Q: What is the target, and where does the binder sit?

A: It is a GatB/YqeY domain-containing protein from the Microgenomates group. An 89-residue minibinder lies against a mostly helical site that mixes nonpolar and charged side chains. All structures and outcomes here are a model's predictions, unverified by experiment.

Q: The target sequence is: MLSADRIKAEMVAAMKSGDALKVSVLRMLISALGYKQIDVQRDLTDEDVTVVVQNEAKKRREAIESFAKAGRTESVAKEKRELEILQAYLPK

The starting binder is: DDNEAKEEIIWLLKKIDEVMMAIEDRLEKGGFDENSDETIEYVERMAGFIDIILTPPNLEEKIERMKELLEMLEEFLEEFEEEEEEEER

The predicted pose of the binder on its target:
Amino acid sequence: MLSADRIKAEMVAAMKSGDALKVSVLRMLISALGYKQIDVQRDLTDEDVTVVVQNEAKKRREAIESFAKAGRTESVAKEKRELEILQAYLPK
Amino acid sequence: DDNEAKEEIIWLLKKIDEVMMAIEDRLEKGGFDENSDETIEYVERMAGFIDIILTPPNLEEKIERMKELLEMLEEFLEEFEEEEEEEER
């Protein structure tokens, strides 16, 4: 379950490990949750969080496809790592 | 008006994201030293951001807290920029 305490712990852990990409992904996820909260005007449910994460993951999959067609291999690798980070927050 | 408050929160989210991204870039250059005062301060500001976002909606309170956070982040970022100018001189 994604909660304020878990997000904080994940951010702290990412900073301690020097994982700049995970810090960036978590920040972007928090911002996306902020937009979602404004839309629904209530406490976010686990389903709301799942939908936000799924949408962010979809953006990365689309970017991977586009960069691969353009031959941008480093960009593809970056997007794949971001996708892996986001997938950790999806139910299995 | 709820629409005006929502637009202001959207603007603040964008501004906070931009400033946080700039701070993260500076911290990455320093290696994200978990014991540095700078890293500790950024973690504290991020925790405040998370709390603001996940708190039940009170639009006026969110706006006030987001404005305070943005001001603290901008002041924090300015410290990095001042250090860079001094080193170049």
């Amino acid at each position: 379950m994604l909660s304020a305490d878990r997000i904080k712990a994940e951010m702290v852990a990412a900073m301690k490990s020097g994982d700049a990409l995970k810090v960036s992904v978590l920040r972007m996820l928090i911002s996306a949750l902020g937009y979602k909260q404004i839309d629904v005007q209530r406490d976010l449910t686990d389903e709301d969080v799942t939908v936000v994460v799924q949408n962010e993951a979809k953006k990365r999959r689309e970017a991977i496809e586009s960069f691969a067609k353009a031959g941008r291999t480093e960009s593809v690798a970056k997007e794949k790592r971001e996708l892996e980070i986001l997938q950790a927050y999806l139910p299995k | 008006d709820d629409n005006e408050a929502k637009e202001e929160i959207i603007w603040l989210l964008k501004k906070i994201d931009e400033v946080m991204m700039a701070i993260e870039d500076r911290l990455e250059k320093g290696g994200f030293d978990e014991n540095s005062d700078e890293t500790i301060e950024y973690v504290e500001r991020m925790a405040g951001f998370i709390d603001i976002i996940l708190t039940p909606p009170n639009l006026e309170e969110k706006i006030e807290r987001m404005k305070e956070l943005l001001e603290m982040l901008e002041e924090f970022l300015e410290e990095f920029e001042e250090e860079e100018e001094e080193e170049e001189r």

What happens with the binder mutations Glu24Arg + Met46Gln + Pro56Leu?

A: Glu24 touches target Val23 and forms a salt bridge with target Arg27. Met46 meets target Met11 and Arg27, while Pro56 grazes target Asp43. The calculation strongly disfavors this candidate, and its placement is uncertain. Repulsion from Arg27 and lost nonpolar packing may both contribute.

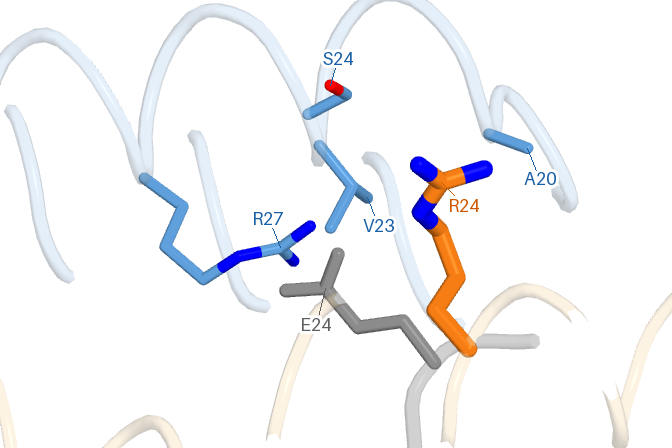
Glu24Arg near target Val23 and Arg27, with the old side chain gray, the new one orange and target residues blue. Each close-up shows one of several predicted models, with close polar atoms joined by dashes; some don't hold up in repeat predictions, and the text doesn't count them.

Q: What about Asp17Tyr + Phe32Tyr + Pro57Leu?

A: Asp17 pairs with target Arg27, Phe32 rests on target Met15 and Ala20, and Pro57 meets target Gln41. Predicted binding is essentially unchanged, so the start remains the incumbent. Tyr17 lies against target Arg27 and Met28, Tyr32 meets target Gly18 and Ala20, and Leu57 has no lasting partner. Gains may offset losses.

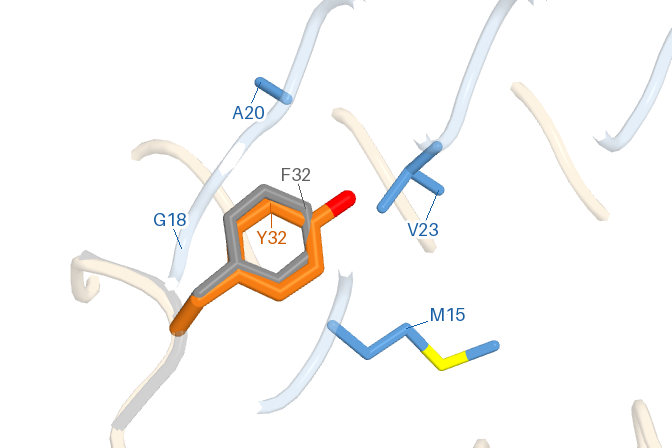
Phe32Tyr beside target Met15, Gly18 and Ala20.

Q: And Lys62Gln?

A: Lys62 hydrogen-bonds to target Gln37. The mutation is predicted to be neutral. Gln62 only brushes target Gln37 and Ile38, so the bond seems dispensable, although a new salt bridge from binder Asp51 to target Lys8 could compensate.

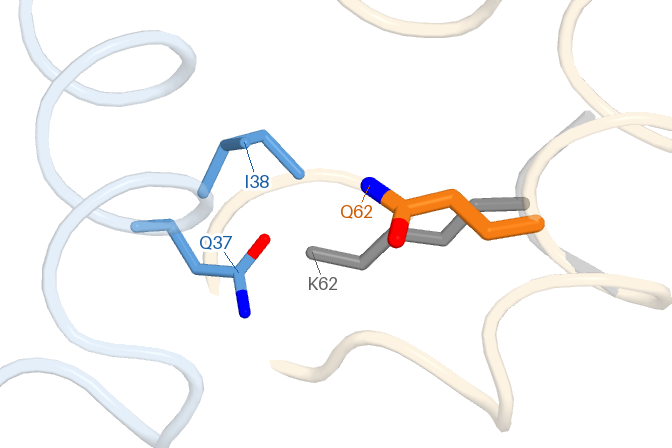
Lys62Gln with target Gln37 and Ile38.

Q: How does Glu28Asp fare?

A: Glu28 leans on target Ala20. The calculation has no real preference. The shorter acid keeps both the charge and the contact, which probably explains why.

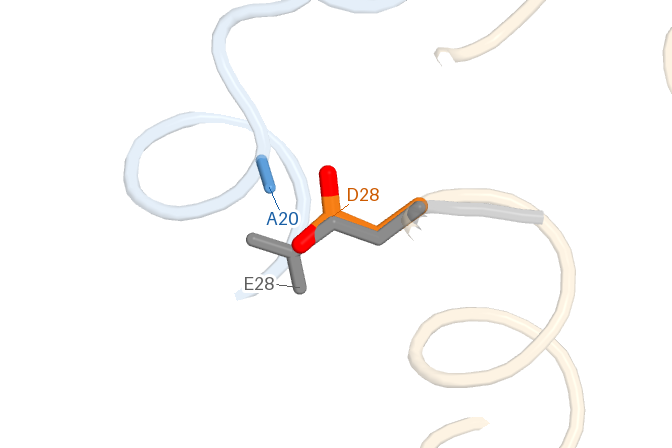
Glu28Asp next to target Ala20.

Q: What of Lys14Tyr + Asp17Ser + Glu24Asp?

A: Lys14 skims target Tyr35, and both acids pair with target Arg27. Predicted binding is reduced. Asp24 keeps its bridge, but Ser17 hardly reaches Arg27 and Tyr14 has no stable contact. Binder Phe32 and Glu34 also lose contacts, so poorer charge pairing and looser packing are both plausible causes.

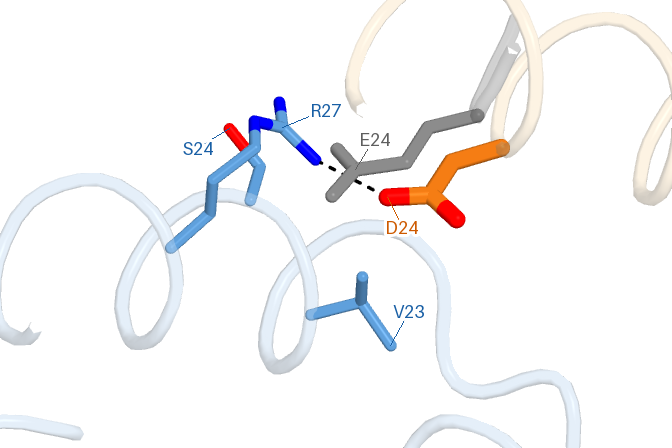
Glu24Asp with target Val23, Ser24 and Arg27.

Q: And Lys14Trp + Glu28Trp + Phe32Val?

A: Lys14 grazes target Tyr35, Glu28 meets target Ala20, and Phe32 covers target Met15 and Ala20. The combination is predicted to be deleterious. Trp28 spreads over target Met15, Gly18, Ala20 and Val23, while Trp14 and Val32 make only glancing contact. Perhaps Trp28 cannot replace the ring lost from the loop.

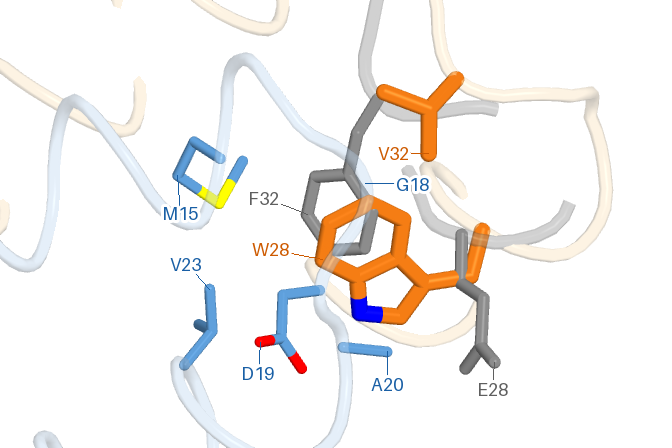
Glu28Trp + Phe32Val around target Met15, Gly18, Ala20 and Val23.

Q: What does Ile10Phe do?

A: Ile10 sits against target Tyr35. This mutation is disfavored by the calculation. Phe10 still meets Tyr35, but binder Leu13 loses target Gly34 and binder Ile53 loses target Leu33, suggesting that the bulkier ring disturbs nearby packing.

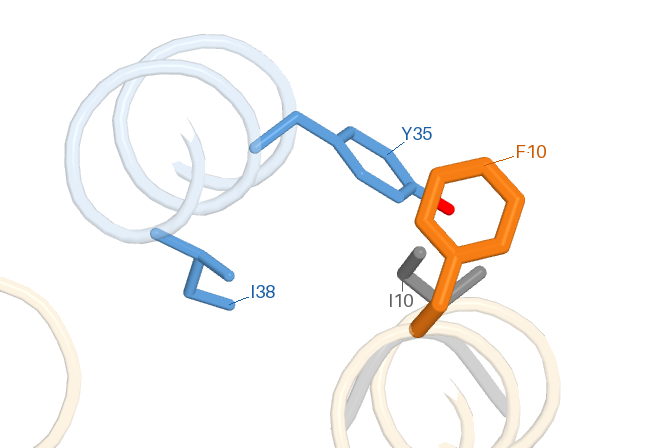
Ile10Phe beside target Tyr35 and Ile38.

Q: How about Phe32Leu + Met46Thr + Asp51Glu?

A: Phe32 contacts target Met15 and Ala20, Met46 spans target Met11 and Arg27, and Asp51 brushes target Ala4. Predicted binding is reduced. Leu32 meets target Gly18, Thr46 touches target Met11 and Met15, and Glu51 pairs with target Lys8. Binder Ile50 loses target Ala4 and Ile7, so lost packing may outweigh the new bridge.

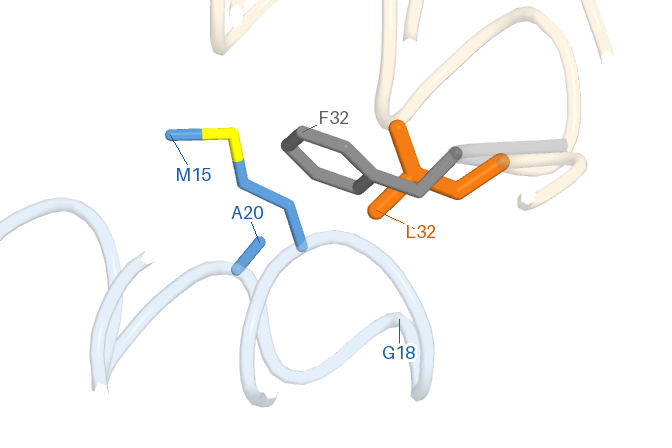
Phe32Leu with target Met15, Gly18 and Ala20.

Q: And Leu54Tyr?

A: Leu54 rests on target Ala4. The calculation favors this candidate, which becomes the incumbent. Tyr54 hydrogen-bonds to the backbone of target Leu2, contacts target Ser3, Ala4, Ile7, Leu33 and Val49, and makes a backbone-to-backbone hydrogen bond with target Leu44. The ring seems to fill nonpolar space that leucine leaves open, with its hydroxyl as an anchor. Binder Asp51 also pairs with target Lys8.

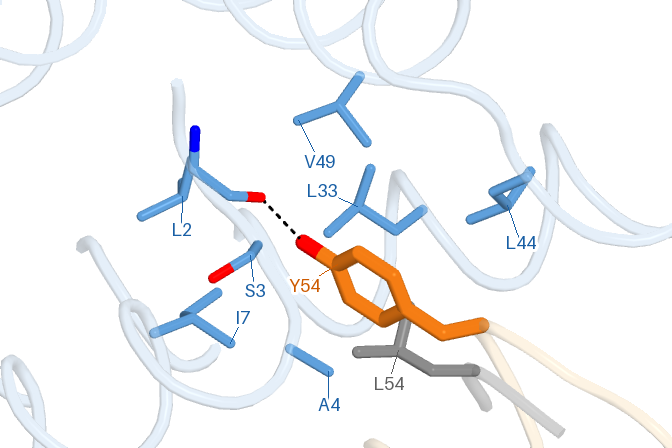
Leu54Tyr among target Leu2, Ala4, Ile7, Leu33 and Val49.

Q: What about Ala47Ser?

A: Ala47 lies against target Lys8. Predicted binding is about unchanged from the new incumbent. Ser47 keeps the contact, probably because it is similarly small.

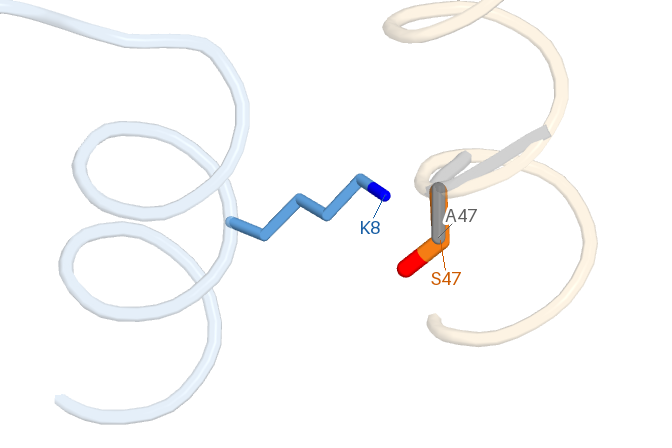
Ala47Ser next to target Lys8.

Q: How does Met21Lys compare?

A: Met21 lies along target Arg27. This mutation is predicted to be neutral. Lys21 touches Arg27 too, perhaps using its hydrocarbon stem while keeping the like charges apart.

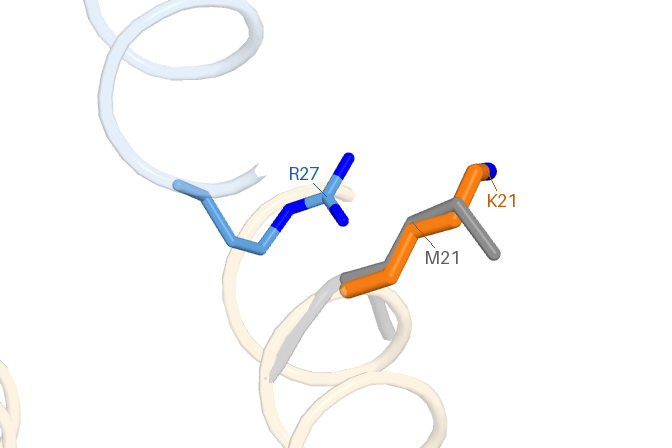
Met21Lys beside target Arg27.

Q: And Glu24Trp + Tyr54Thr + Pro56His?

A: Glu24 pairs with target Arg27, Tyr54 occupies the patch around target Leu2 and Leu33, and Pro56 now meets target Gln37 and Asp43. Predicted binding is sharply reduced. Trp24 contacts target Met15 and Val23, and His56 engages the target loop from Gln41 to Asp43, but Thr54 keeps only target Ala4. Losing the salt bridge and the tyrosine likely outweighs the additions.

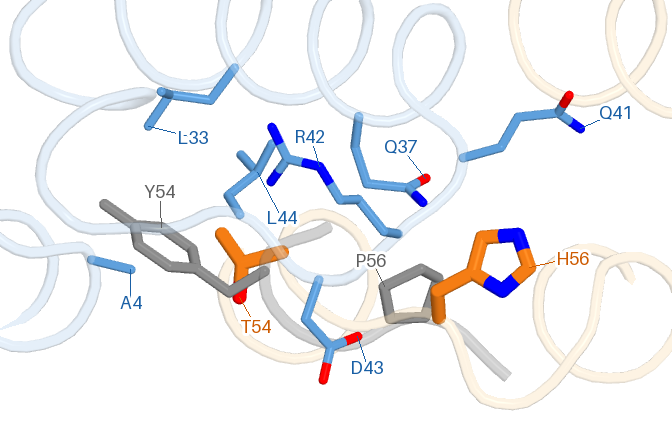
Tyr54Thr + Pro56His with target Ala4, Leu33, Gln37 and Asp43.

Q: What happens with Met21Lys + Phe32Ile + Tyr54Thr?

A: Met21 meets target Arg27, Phe32 covers target Met15, Gly18, Ala20 and Val23, and Tyr54 bonds to target Leu2. The candidate is disfavored by the calculation. Lys21 retains its contact, Ile32 keeps just Met15 and Gly18, and Thr54 scarcely reaches the target. Since Met21Lys alone is neutral, the lost rings are the likelier cause.

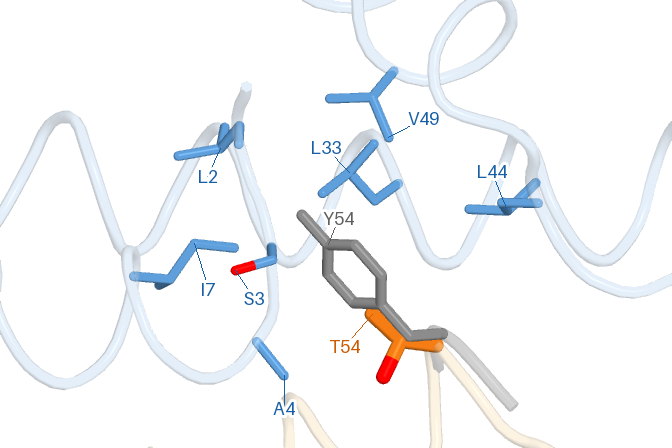
Tyr54Thr near target Leu2, Ala4, Leu33 and Leu44.

Q: What about Ile10Gln + Val43Leu + Glu68Gly?

A: Ile10 touches target Tyr35, Val43 touches target Val12, and Glu68 has no regular target partner. Predicted binding is improved, and all three join Tyr54 in the incumbent. Gln10 stays against Tyr35 and adds a backbone hydrogen bond to it. Leu43 reaches target Met11, Val12 and Met15, while Gly68 stays off the interface. Fuller nonpolar packing and the added bond may both help, but no mutation is isolated.

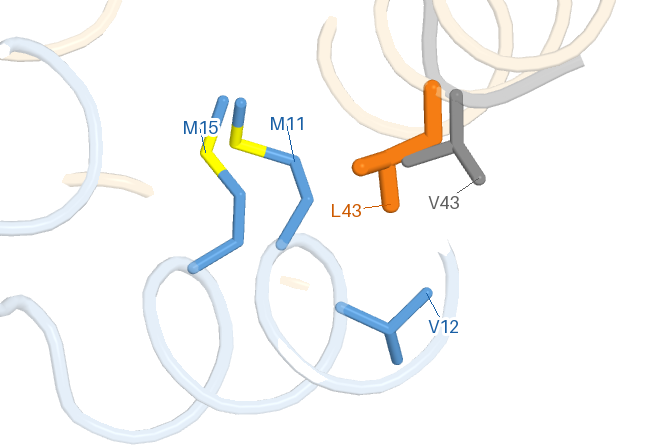
Val43Leu with target Met11, Val12 and Met15.

Q: And Glu24Gly + Phe32Tyr + Ile50Ala?

A: Glu24 pairs with target Arg27, Phe32 covers target Met15, Gly18 and Ala20, and Ile50 nestles among target Ala4, Ile7, Lys8 and Ile30. The set is predicted to be highly deleterious. Tyr32 meets target Met15, Ala20 and Val23, but Gly24 loses contact, Ala50 keeps only Ala4, and binder Asp51 parts from Lys8. Lost salt bridges and a hollowed interface are likely reasons.

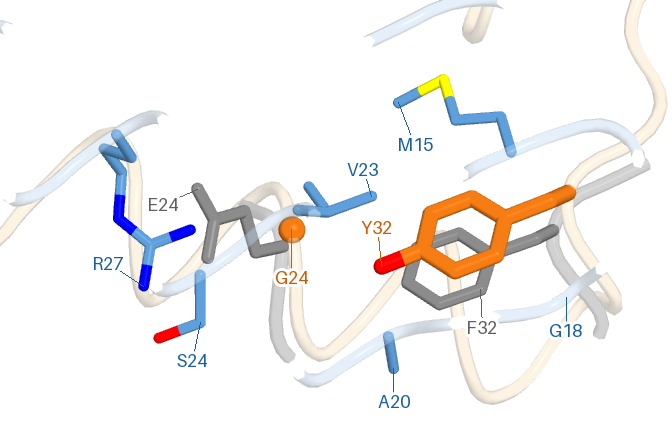
Phe32Tyr + Glu24Gly near target Met15, Ala20, Val23 and Arg27.

Q: What does Met21Lys + Phe32Ile + Tyr54Thr do to this incumbent?

A: Met21 meets target Arg27, Phe32 covers target Met15, Gly18 and Ala20, and Tyr54 engages target Leu2, Ser3, Ala4 and Leu33. Here the calculation strongly disfavors the trio. Lys21 and Ile32 preserve their positions' contacts, whereas Thr54 retains only Ala4. That points toward the missing tyrosine, without proving it.

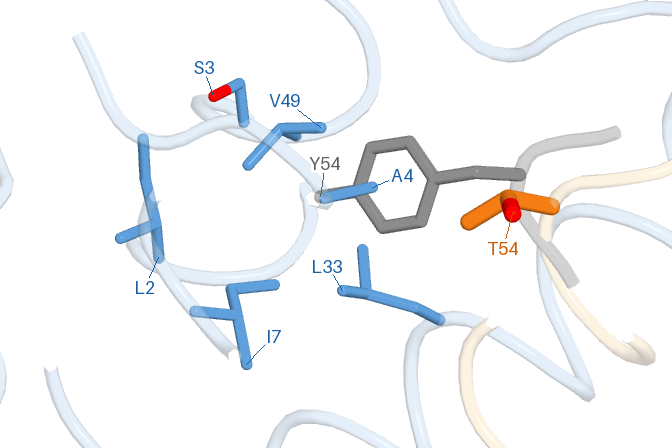
Tyr54Thr with target Leu2, Ser3, Ala4 and Leu33.

Q: How about Asp2Asn?

A: Asp2 has no persistent contact with the target. Predicted binding is effectively unchanged, and the incumbent stays. Asn2 has none either, so this charge probably matters little.

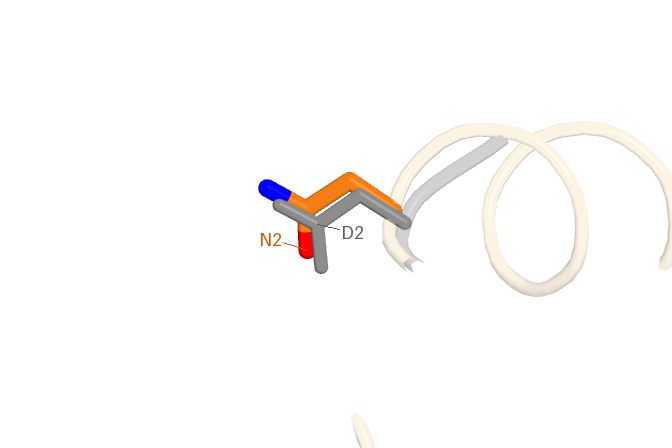
Asp2Asn, with no target residue close enough to show.

Q: Which design comes out best overall?

A: The one carrying Ile10Gln + Val43Leu + Leu54Tyr + Glu68Gly. Its predicted binding is greatly improved over the start, and its interface is modelled with confidence.

Its sequence is: DDNEAKEEIQWLLKKIDEVMMAIEDRLEKGGFDENSDETIEYLERMAGFIDIIYTPPNLEEKIERMKGLLEMLEEFLEEFEEEEEEEER

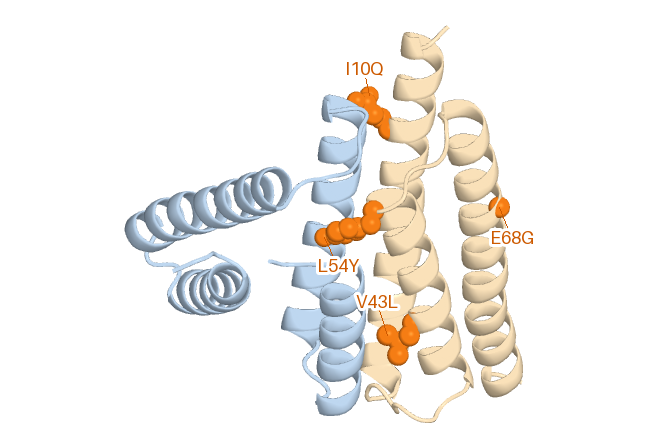
The whole final complex, with the target pale blue, the binder pale orange and side chains that differ from the start as orange spheres.

Q: What does this target want from a binder?

A: The predictions favor a nonpolar core with polar anchors. The clearest preference is tyrosine at binder position 54, reaching the backbone of target Leu2. Binder Leu43, Met46 and Ile50 supply sizeable hydrophobic side chains for the surface around target Ile7, Met11 and Ile30, while binder Phe32 lays a ring over target Met15 and Ala20. Acids at binder positions 17 and 24 complement target Arg27, and binder Gln10 suits target Tyr35. Apart from Tyr54, these preferences are inferred from combined mutations.

The calculation disfavors phenylalanine at binder position 10, as well as combinations that remove the acid at 24, drop the ring at 32 or 54, make 46 polar or shrink 50. Binder positions 2, 21, 28, 47 and 62 tolerate the substitutions considered, with no clear predicted gain.